Client: The target is a transcriptional regulator from Actinomycetes, possibly one domain of it: MASARQISGPCQAWPEDGAFIREVLDRIGDKWTVLVVSTLSAGVLRYSDLQASIPGISQRMLTQTLKHLERDGLISRTAYAEVPPRVEYELTDLGRSLLEAVSAMADWAATHHREIAGNRAVSERTGVGRGRASAGAARE

The starting antibody Fv is: VH: EVQLLESGGGLVQPGGSLRLSCAASGFTFSEFIMHWVRQAPGKGLEWVSSILNAGTRSYYNYKVKGRFTISRDNSKNTLYLQMNSLRAEDTAVYYCARADFIYLDIWGQGTMVTVSS VL: DIQMTQSPSSVSASVGDRVTITCRASQGIYKLLAWYQQKPGKAPKLLIYAASRLQSGVPSRFSGSGSGTDFTLTISSLQPEDFATYYCQQVFKRPGTFGQGTRLEIK

The predicted pose of the binder on its target:
Amino acid sequence: MASARQISGPCQAWPEDGAFIREVLDRIGDKWTVLVVSTLSAGVLRYSDLQASIPGISQRMLTQTLKHLERDGLISRTAYAEVPPRVEYELTDLGRSLLEAVSAMADWAATHHREIAGNRAVSERTGVGRGRASAGAARE
Amino acid sequence: EVQLLESGGGLVQPGGSLRLSCAASGFTFSEFIMHWVRQAPGKGLEWVSSILNAGTRSYYNYKVKGRFTISRDNSKNTLYLQMNSLRAEDTAVYYCARADFIYLDIWGQGTMVTVSS
Amino acid sequence: DIQMTQSPSSVSASVGDRVTITCRASQGIYKLLAWYQQKPGKAPKLLIYAASRLQSGVPSRFSGSGSGTDFTLTISSLQPEDFATYYCQQVFKRPGTFGQGTRLEIK
Repeated sequence: MASARQISGPCQAWPEDGAFIREVLDRIGDKWTVLVVSTLSAGVLRYSDLQASIPGISQRMLTQTLKHLERDGLISRTAYAEVPPRVEYELTDLGRSLLEAVSAMADWAATHHREIAGNRAVSERTGVGRGRASAGAARE
Repeated sequence: EVQLLESGGGLVQPGGSLRLSCAASGFTFSEFIMHWVRQAPGKGLEWVSSILNAGTRSYYNYKVKGRFTISRDNSKNTLYLQMNSLRAEDTAVYYCARADFIYLDIWGQGTMVTVSS
Repeated sequence: DIQMTQSPSSVSASVGDRVTITCRASQGIYKLLAWYQQKPGKAPKLLIYAASRLQSGVPSRFSGSGSGTDFTLTISSLQPEDFATYYCQQVFKRPGTFGQGTRLEIK
């Protein structure tokens, strides 16, 4: 029913801000961003604490992620004049408000991960998803 | 099944020390941030301390900072709370709790600490 | 610290009743709020997280709502096992403070 397709997405509700909203969504949808924000929910951390707490994150990815989060006002960085210098990171109030969204995404993933894994196994056996065998594969 | 079991509570005089333990089973302990929460008799719940999954960083309630030390041994699936310079107001049941993200989804049965002369 | 104030302090109700418990935060916490059930002599049990999301294994008669500073826990039709003390907790800022509790008693 065509009338059921309402404009409800944030880009459509604020069309003049749509490109900016999409950029924000790209940032918060990144897995390294989610993991860094989640880890900082525990409290104030140093760079080495973050790297130790996030398996598989490279120094390049952690540095890039922290830079983007700081630019967007989701974390604050404090440098203390010590020898050697001590640098700490923590979530801002805005960054803490993102924890609600992180929780919702994690819940969805935890609820559906088996179905998704099953769908991927089917796709890999049939070649569906690259656009070349979808009709034929669906019959098998 | 997922379980947390505290031990080490008891009666101690003011200024004394106790070490609480929390044995974890049924889940990958090293993947979870762990907490201590206490409840004075007839009172509500109060957060005490938390420790990162790798044990590299710990956080404390202002009321216990400098007197209590949270630690964990991931090879033994055990959480600890070393309590020093105990005061009467520390009298409570002490619970260990697992954080699923930021929410405390699994709690132990608690162990009672009584600080009294 | 963010203060969490629950009301009422106690409620007397009968099996089958609809009960509503409220929790107010001293500042906005978005939806970063949990509800716990605690029976005498037992540990708290997580019921609801993110203000409105049901923890696995919790009966659907429990529901939560609210955002900002004002939150509610509702039990749509009380069962005998629901008589307990209920706590809210904000998880927006450390320390994650709890409300003082609401005791739900059998009438």

Where is the site?

Consultant: One patch spans target S38 to S53, including the G43 to L45 loop. Another is helical, from D93 to D107, and R139 and E140 complete the site. Antibody residues carry VH or VL and are numbered sequentially along each chain; unprefixed residues are the target's. Structures and outcomes alike are computed, not measured in an assay.

Client: What do VH T56I and VL Y30N do?

Consultant: The design is predicted to bind much more weakly. Originally VH T56 grazes D49 and VL Y30 rests against S97. The mutant has no reliable pose to show why it suffers, and the starting design stays.

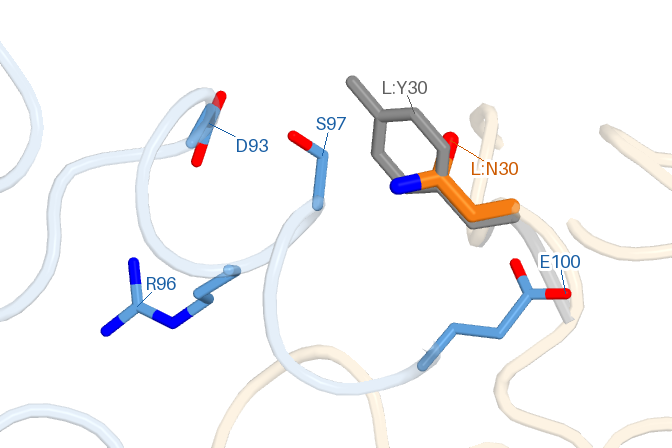
VL Y30N near D93, R96, S97 and E100, with the old side chain gray, the new one orange and target residues blue. In every panel, a dashed line is a polar contact in that particular model; the description keeps to bonds found in a majority of the models.

Client: And VL F92R with VL R94H?

Consultant: These are predicted to be very harmful and are dropped. In CDR-L3, VL F92 lies against D93 and R96, while VL R94 hydrogen-bonds to the A42 backbone. Their replacements cannot be placed with confidence.

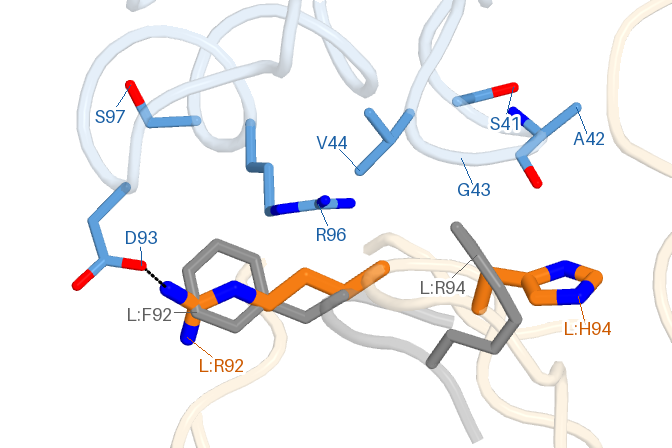
VL F92R and VL R94H near A42, D93 and R96.

Client: What about VL F92D with VL K93D?

Consultant: Predicted binding is much weaker, so neither is kept. There is no trustworthy pose, but VL K93 originally forms a salt bridge with target D93, which two new aspartates would plausibly repel.

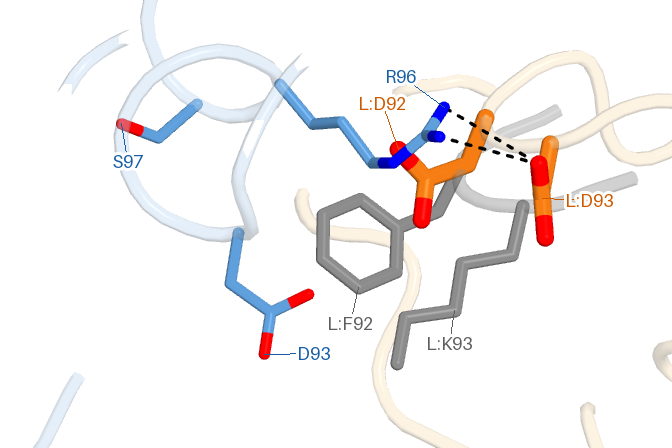
VL F92D and VL K93D near target D93, R96 and S97.

Client: How do VH I33N and VH L52V fare?

Consultant: This design is predicted to bind much more tightly and becomes the best design so far. VH position 33 only grazes A42 either way. The smaller VH V52 eases away from L45, while neighbouring VH N53 gains packing and hydrogen bonds with S53, including its backbone. Less bulk may let CDR-H2 settle, though neither mutation is isolated.

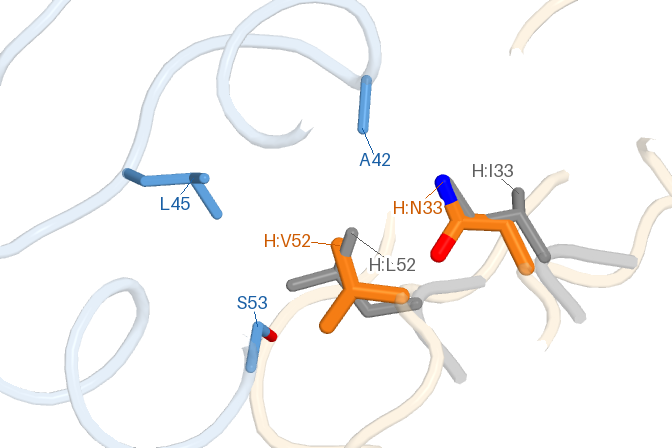
VH L52V and VH I33N near A42, L45 and S53.

Client: What comes of VH Y59F with VL L32Y?

Consultant: The pair is predicted to be harmful and is discarded. Lacking a hydroxyl, VH F59 loses the hydrogen bond to the V44 backbone. VL Y32 adds bonds to the backbone around R96, but VH I102 leaves L99 and VL K31 loses its backbone bond to E100. The larger ring may displace its neighbours.

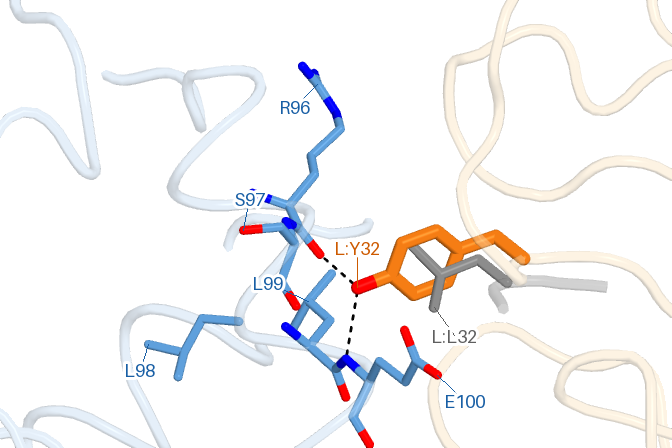
VL L32Y near R96, S97, L99 and E100.

Client: And VH I102L with VL F92N?

Consultant: The design is predicted to bind more weakly, so both are dropped. VH L102 keeps L99 and adds S41. VL N92 hydrogen-bonds to R96 but gives up the ring's packing against D93 and R96, which may be the cost.

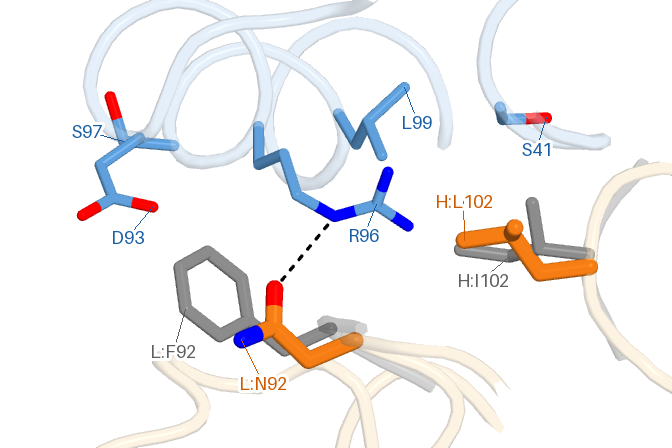
VL F92N and VH I102L near S41, D93, R96 and L99.

Client: What about VH T56L with VH F101L?

Consultant: They are predicted to be harmless, with no gain, and are not adopted. VH L56 loses threonine's hydrogen bond to D49. In CDR-H3, VH L101 keeps S38 and L99 but not V102 or S103. New packing between VH I102 and S41 may compensate.

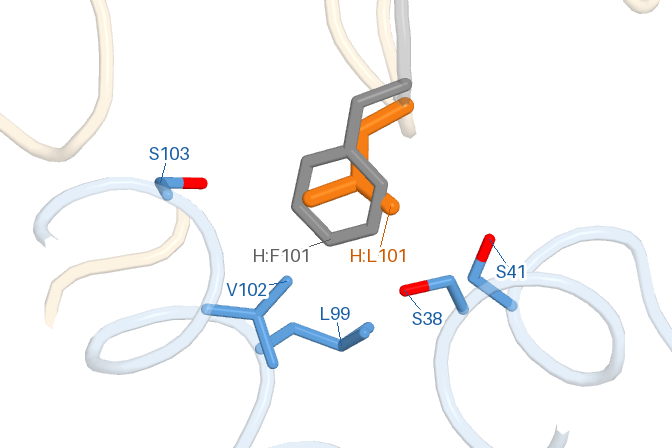
VH F101L near S38, L99, V102 and S103.

Client: How does the round with VH V52I and VH Y59I go?

Consultant: Predicted binding weakens, and the best design so far stands. VH I52 regains L45, but VH I59 loses tyrosine's close fit along A42 to V44 and its backbone hydrogen bond. A short, branched side chain probably covers this loop less well than a ring.

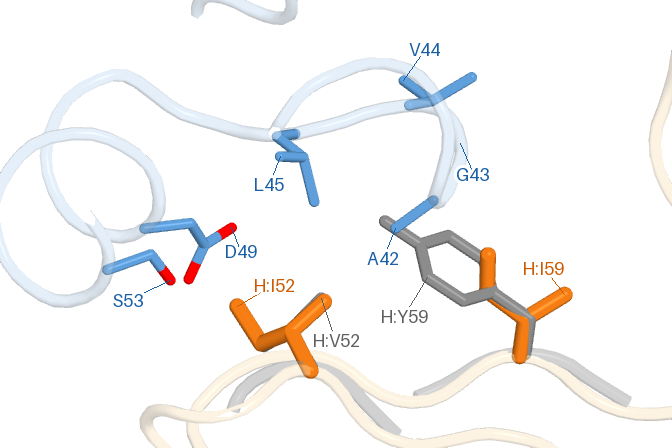
VH Y59I and VH V52I near A42, G43, V44 and L45.

Client: And VH R57K with VH F101L?

Consultant: This pair is predicted to be helpful and is carried forward. VH K57 keeps L45 but sheds arginine's salt bridges to D49 and E88, its bond to V44 and its closeness to positive R46. VH L101 sits against S38, L99 and S103, and VL L32 gains R96. Relief from repulsion might outweigh the lost bonds, but the contacts do not settle it.

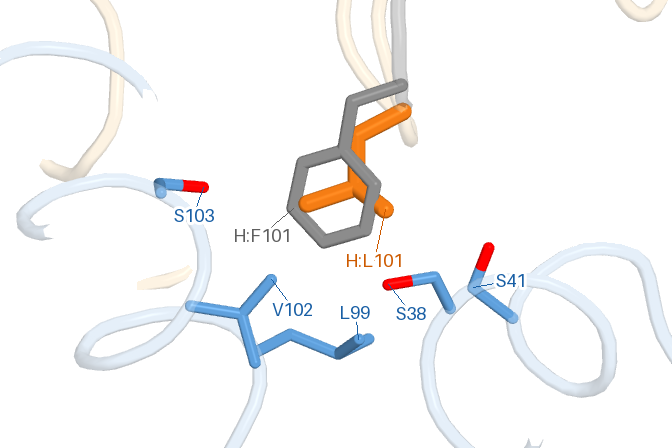
VH F101L amid S38, S41, L99, V102 and S103.

Client: What do VH A54S and VL R94Q do?

Consultant: Predicted binding is about the same, so neither is taken up. VH S54 stays against A52 and adds a hydrogen bond to S53. VL Q94 bonds to the A42 backbone, where arginine now makes only glancing contact. Such bonds may merely replace bonds to water.

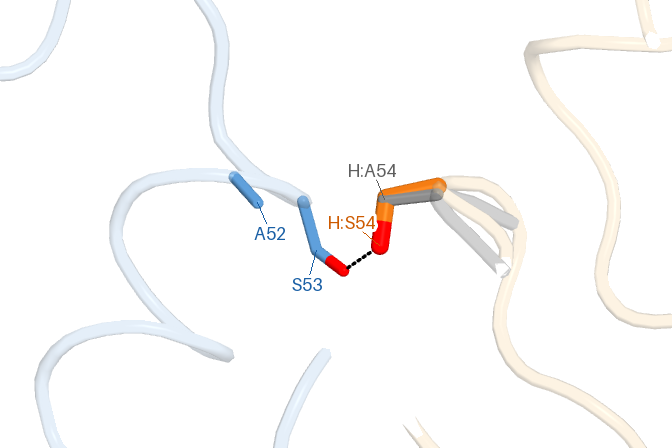
VH A54S near A52 and S53.

Client: And VL Y30N with VL K31H, in CDR-L1?

Consultant: They are predicted to be harmful and are left behind. VL N30 loses the ring's packing against S97, while VL H31 adds a hydrogen bond to E100. Elsewhere, D107 gains packing from VL Y49 but loses its salt bridge with VL R53. The losses apparently dominate.

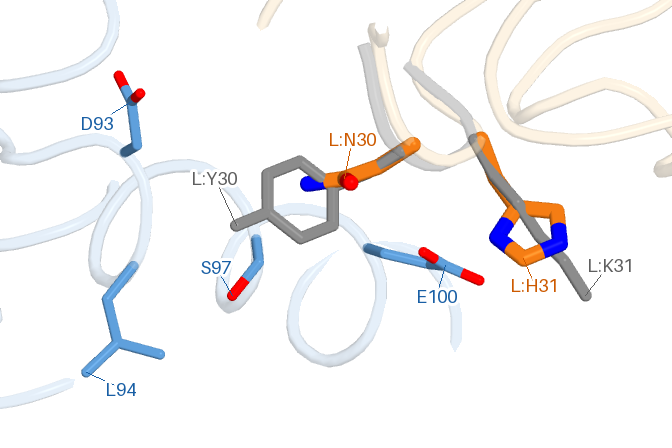
VL Y30N and VL K31H near D93, S97 and E100.

Client: What about VH Y103K with VL R94Q?

Consultant: The design is predicted to bind more tightly and is now the best design so far. Where tyrosine only brushes S103, VH K103 forms a salt bridge with D107, replacing that of VL R53. VL Q94 bonds to the A42 backbone, and VH F32 gains R139. Since the earlier pair containing VL R94Q is neutral, the lysine seems the likelier cause, though it is not isolated.

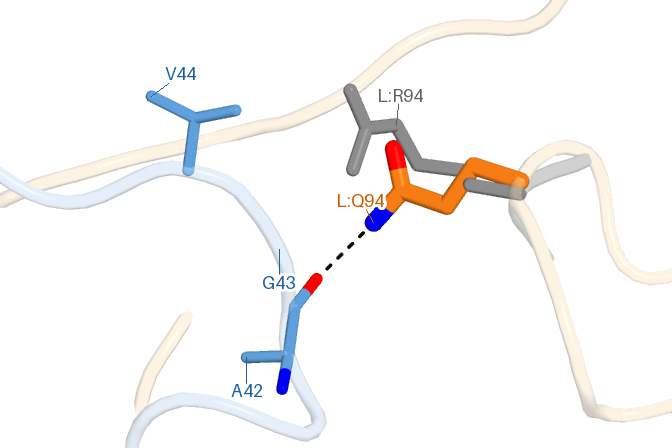
VL R94Q near A42, G43 and V44.

Client: How do VH T56R and VH K57M fare?

Consultant: Weaker binding is predicted, so neither stays. VH R56 trades a hydrogen bond to D49 for a salt bridge and reaches S48 and A52, while VH M57 keeps L45. These contacts do not explain the decline.

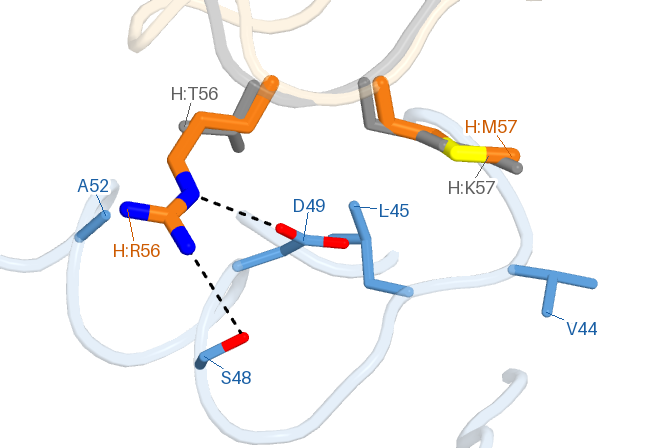
VH T56R and VH K57M near L45, S48, D49 and A52.

Client: And VH I102L with VL L32Y?

Consultant: This combination is predicted to be harmful and is set aside. VH L102 keeps L99 but loses S103. VL Y32 bonds to the R96 and S97 backbone but leaves E100, and the salt bridge from VL K93 to target D93 disappears. Again, tyrosine may unsettle its surroundings.

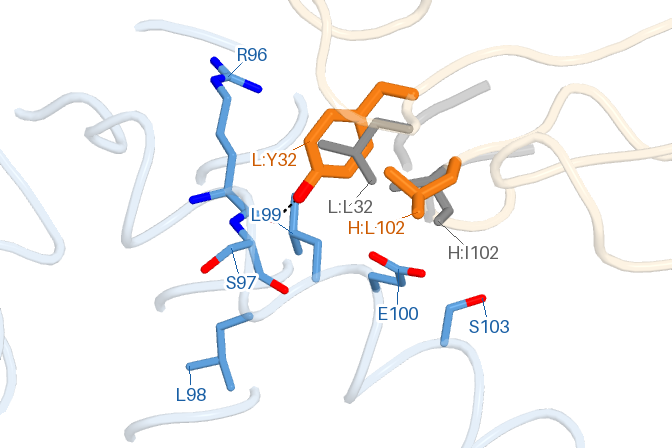
VL L32Y and VH I102L near R96, S97, L99, E100 and S103.

Client: What comes of VH Y59F with VL F92Y?

Consultant: They are predicted to be harmless but no better, and are not kept. VH F59 loses the V44 hydrogen bond yet still covers the loop. VL Y92 stays against R96 and hydrogen-bonds to D93. The rings seem to matter more than their hydroxyls.

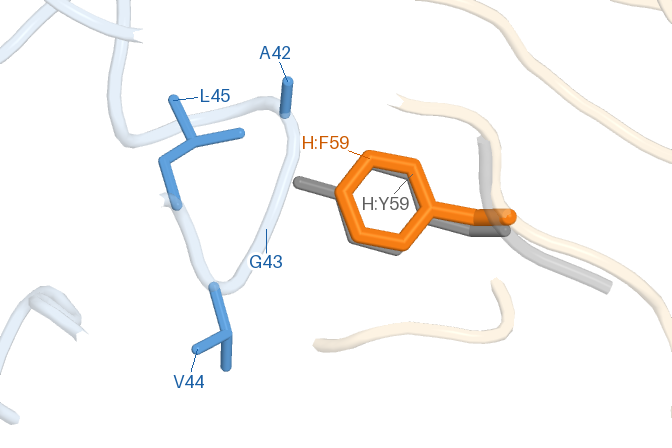
VH Y59F near A42, G43, V44 and L45.

Client: And VL Y49D with VL F92R?

Consultant: The design is predicted to bind more weakly and is not retained. Framework residue VL Y49 lies against D107 and hydrogen-bonds to it, whereas aspartate brings a like charge close. VL R92 bridges to target D93, but VL K93 loses its own bridge and the ring's packing goes. Either mutation could be responsible.

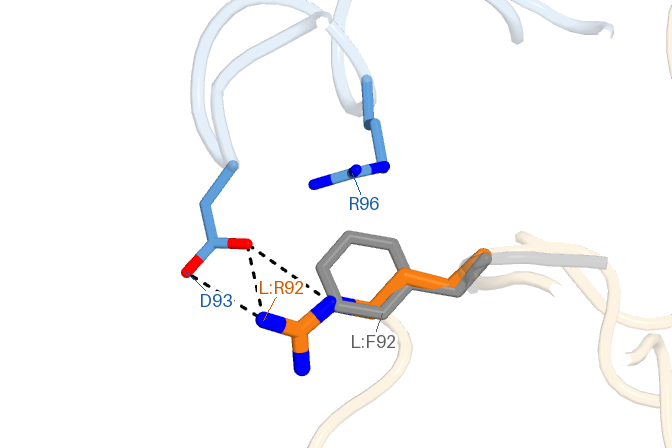
VL F92R near D93 and R96.

Client: Which design is best overall?

Consultant: The one carrying VH I33N, VH L52V, VH R57K, VH F101L, VH Y103K and VL R94Q. It has a confidently modelled interface and is predicted to bind much more tightly than the start: VH: EVQLLESGGGLVQPGGSLRLSCAASGFTFSEFNMHWVRQAPGKGLEWVSSIVNAGTKSYYNYKVKGRFTISRDNSKNTLYLQMNSLRAEDTAVYYCARADLIKLDIWGQGTMVTVSS VL: DIQMTQSPSSVSASVGDRVTITCRASQGIYKLLAWYQQKPGKAPKLLIYAASRLQSGVPSRFSGSGSGTDFTLTISSLQPEDFATYYCQQVFKQPGTFGQGTRLEIK

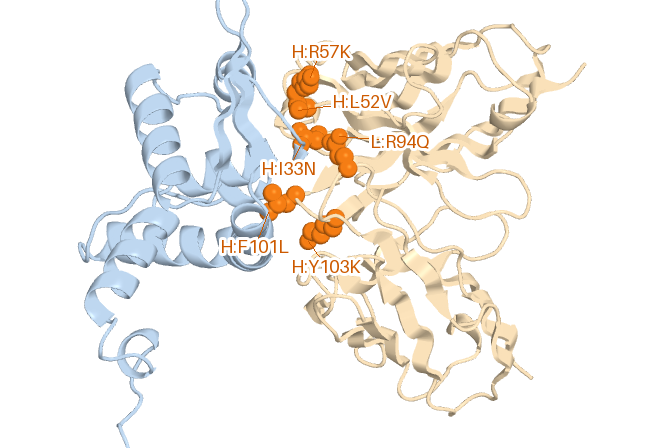
The final complex, with the target pale blue, the binder pale orange and side chains that differ from the start as orange spheres.

Client: What does this target want from a binder?

Consultant: The mutations come in pairs, so single-position preferences are inferences. Around the target loop, the predictions favor an aromatic ring at VH 59, a compact valine at VH 52, asparagine at VH 53 to bond with S53, and lysine at VH 57 against L45.

Along the helix, they favor hydrophobic VH L101 and VH I102 over L99, leucine at VL 32, and aromatic rings at VL 30, VL 49 and VL 92. Positive VL K93 and VH K103 pair with target D93 and D107 at either end.

They disfavor acids beside those aspartates, tyrosine at VL 32, and trading aromatic packing for extra polar contacts.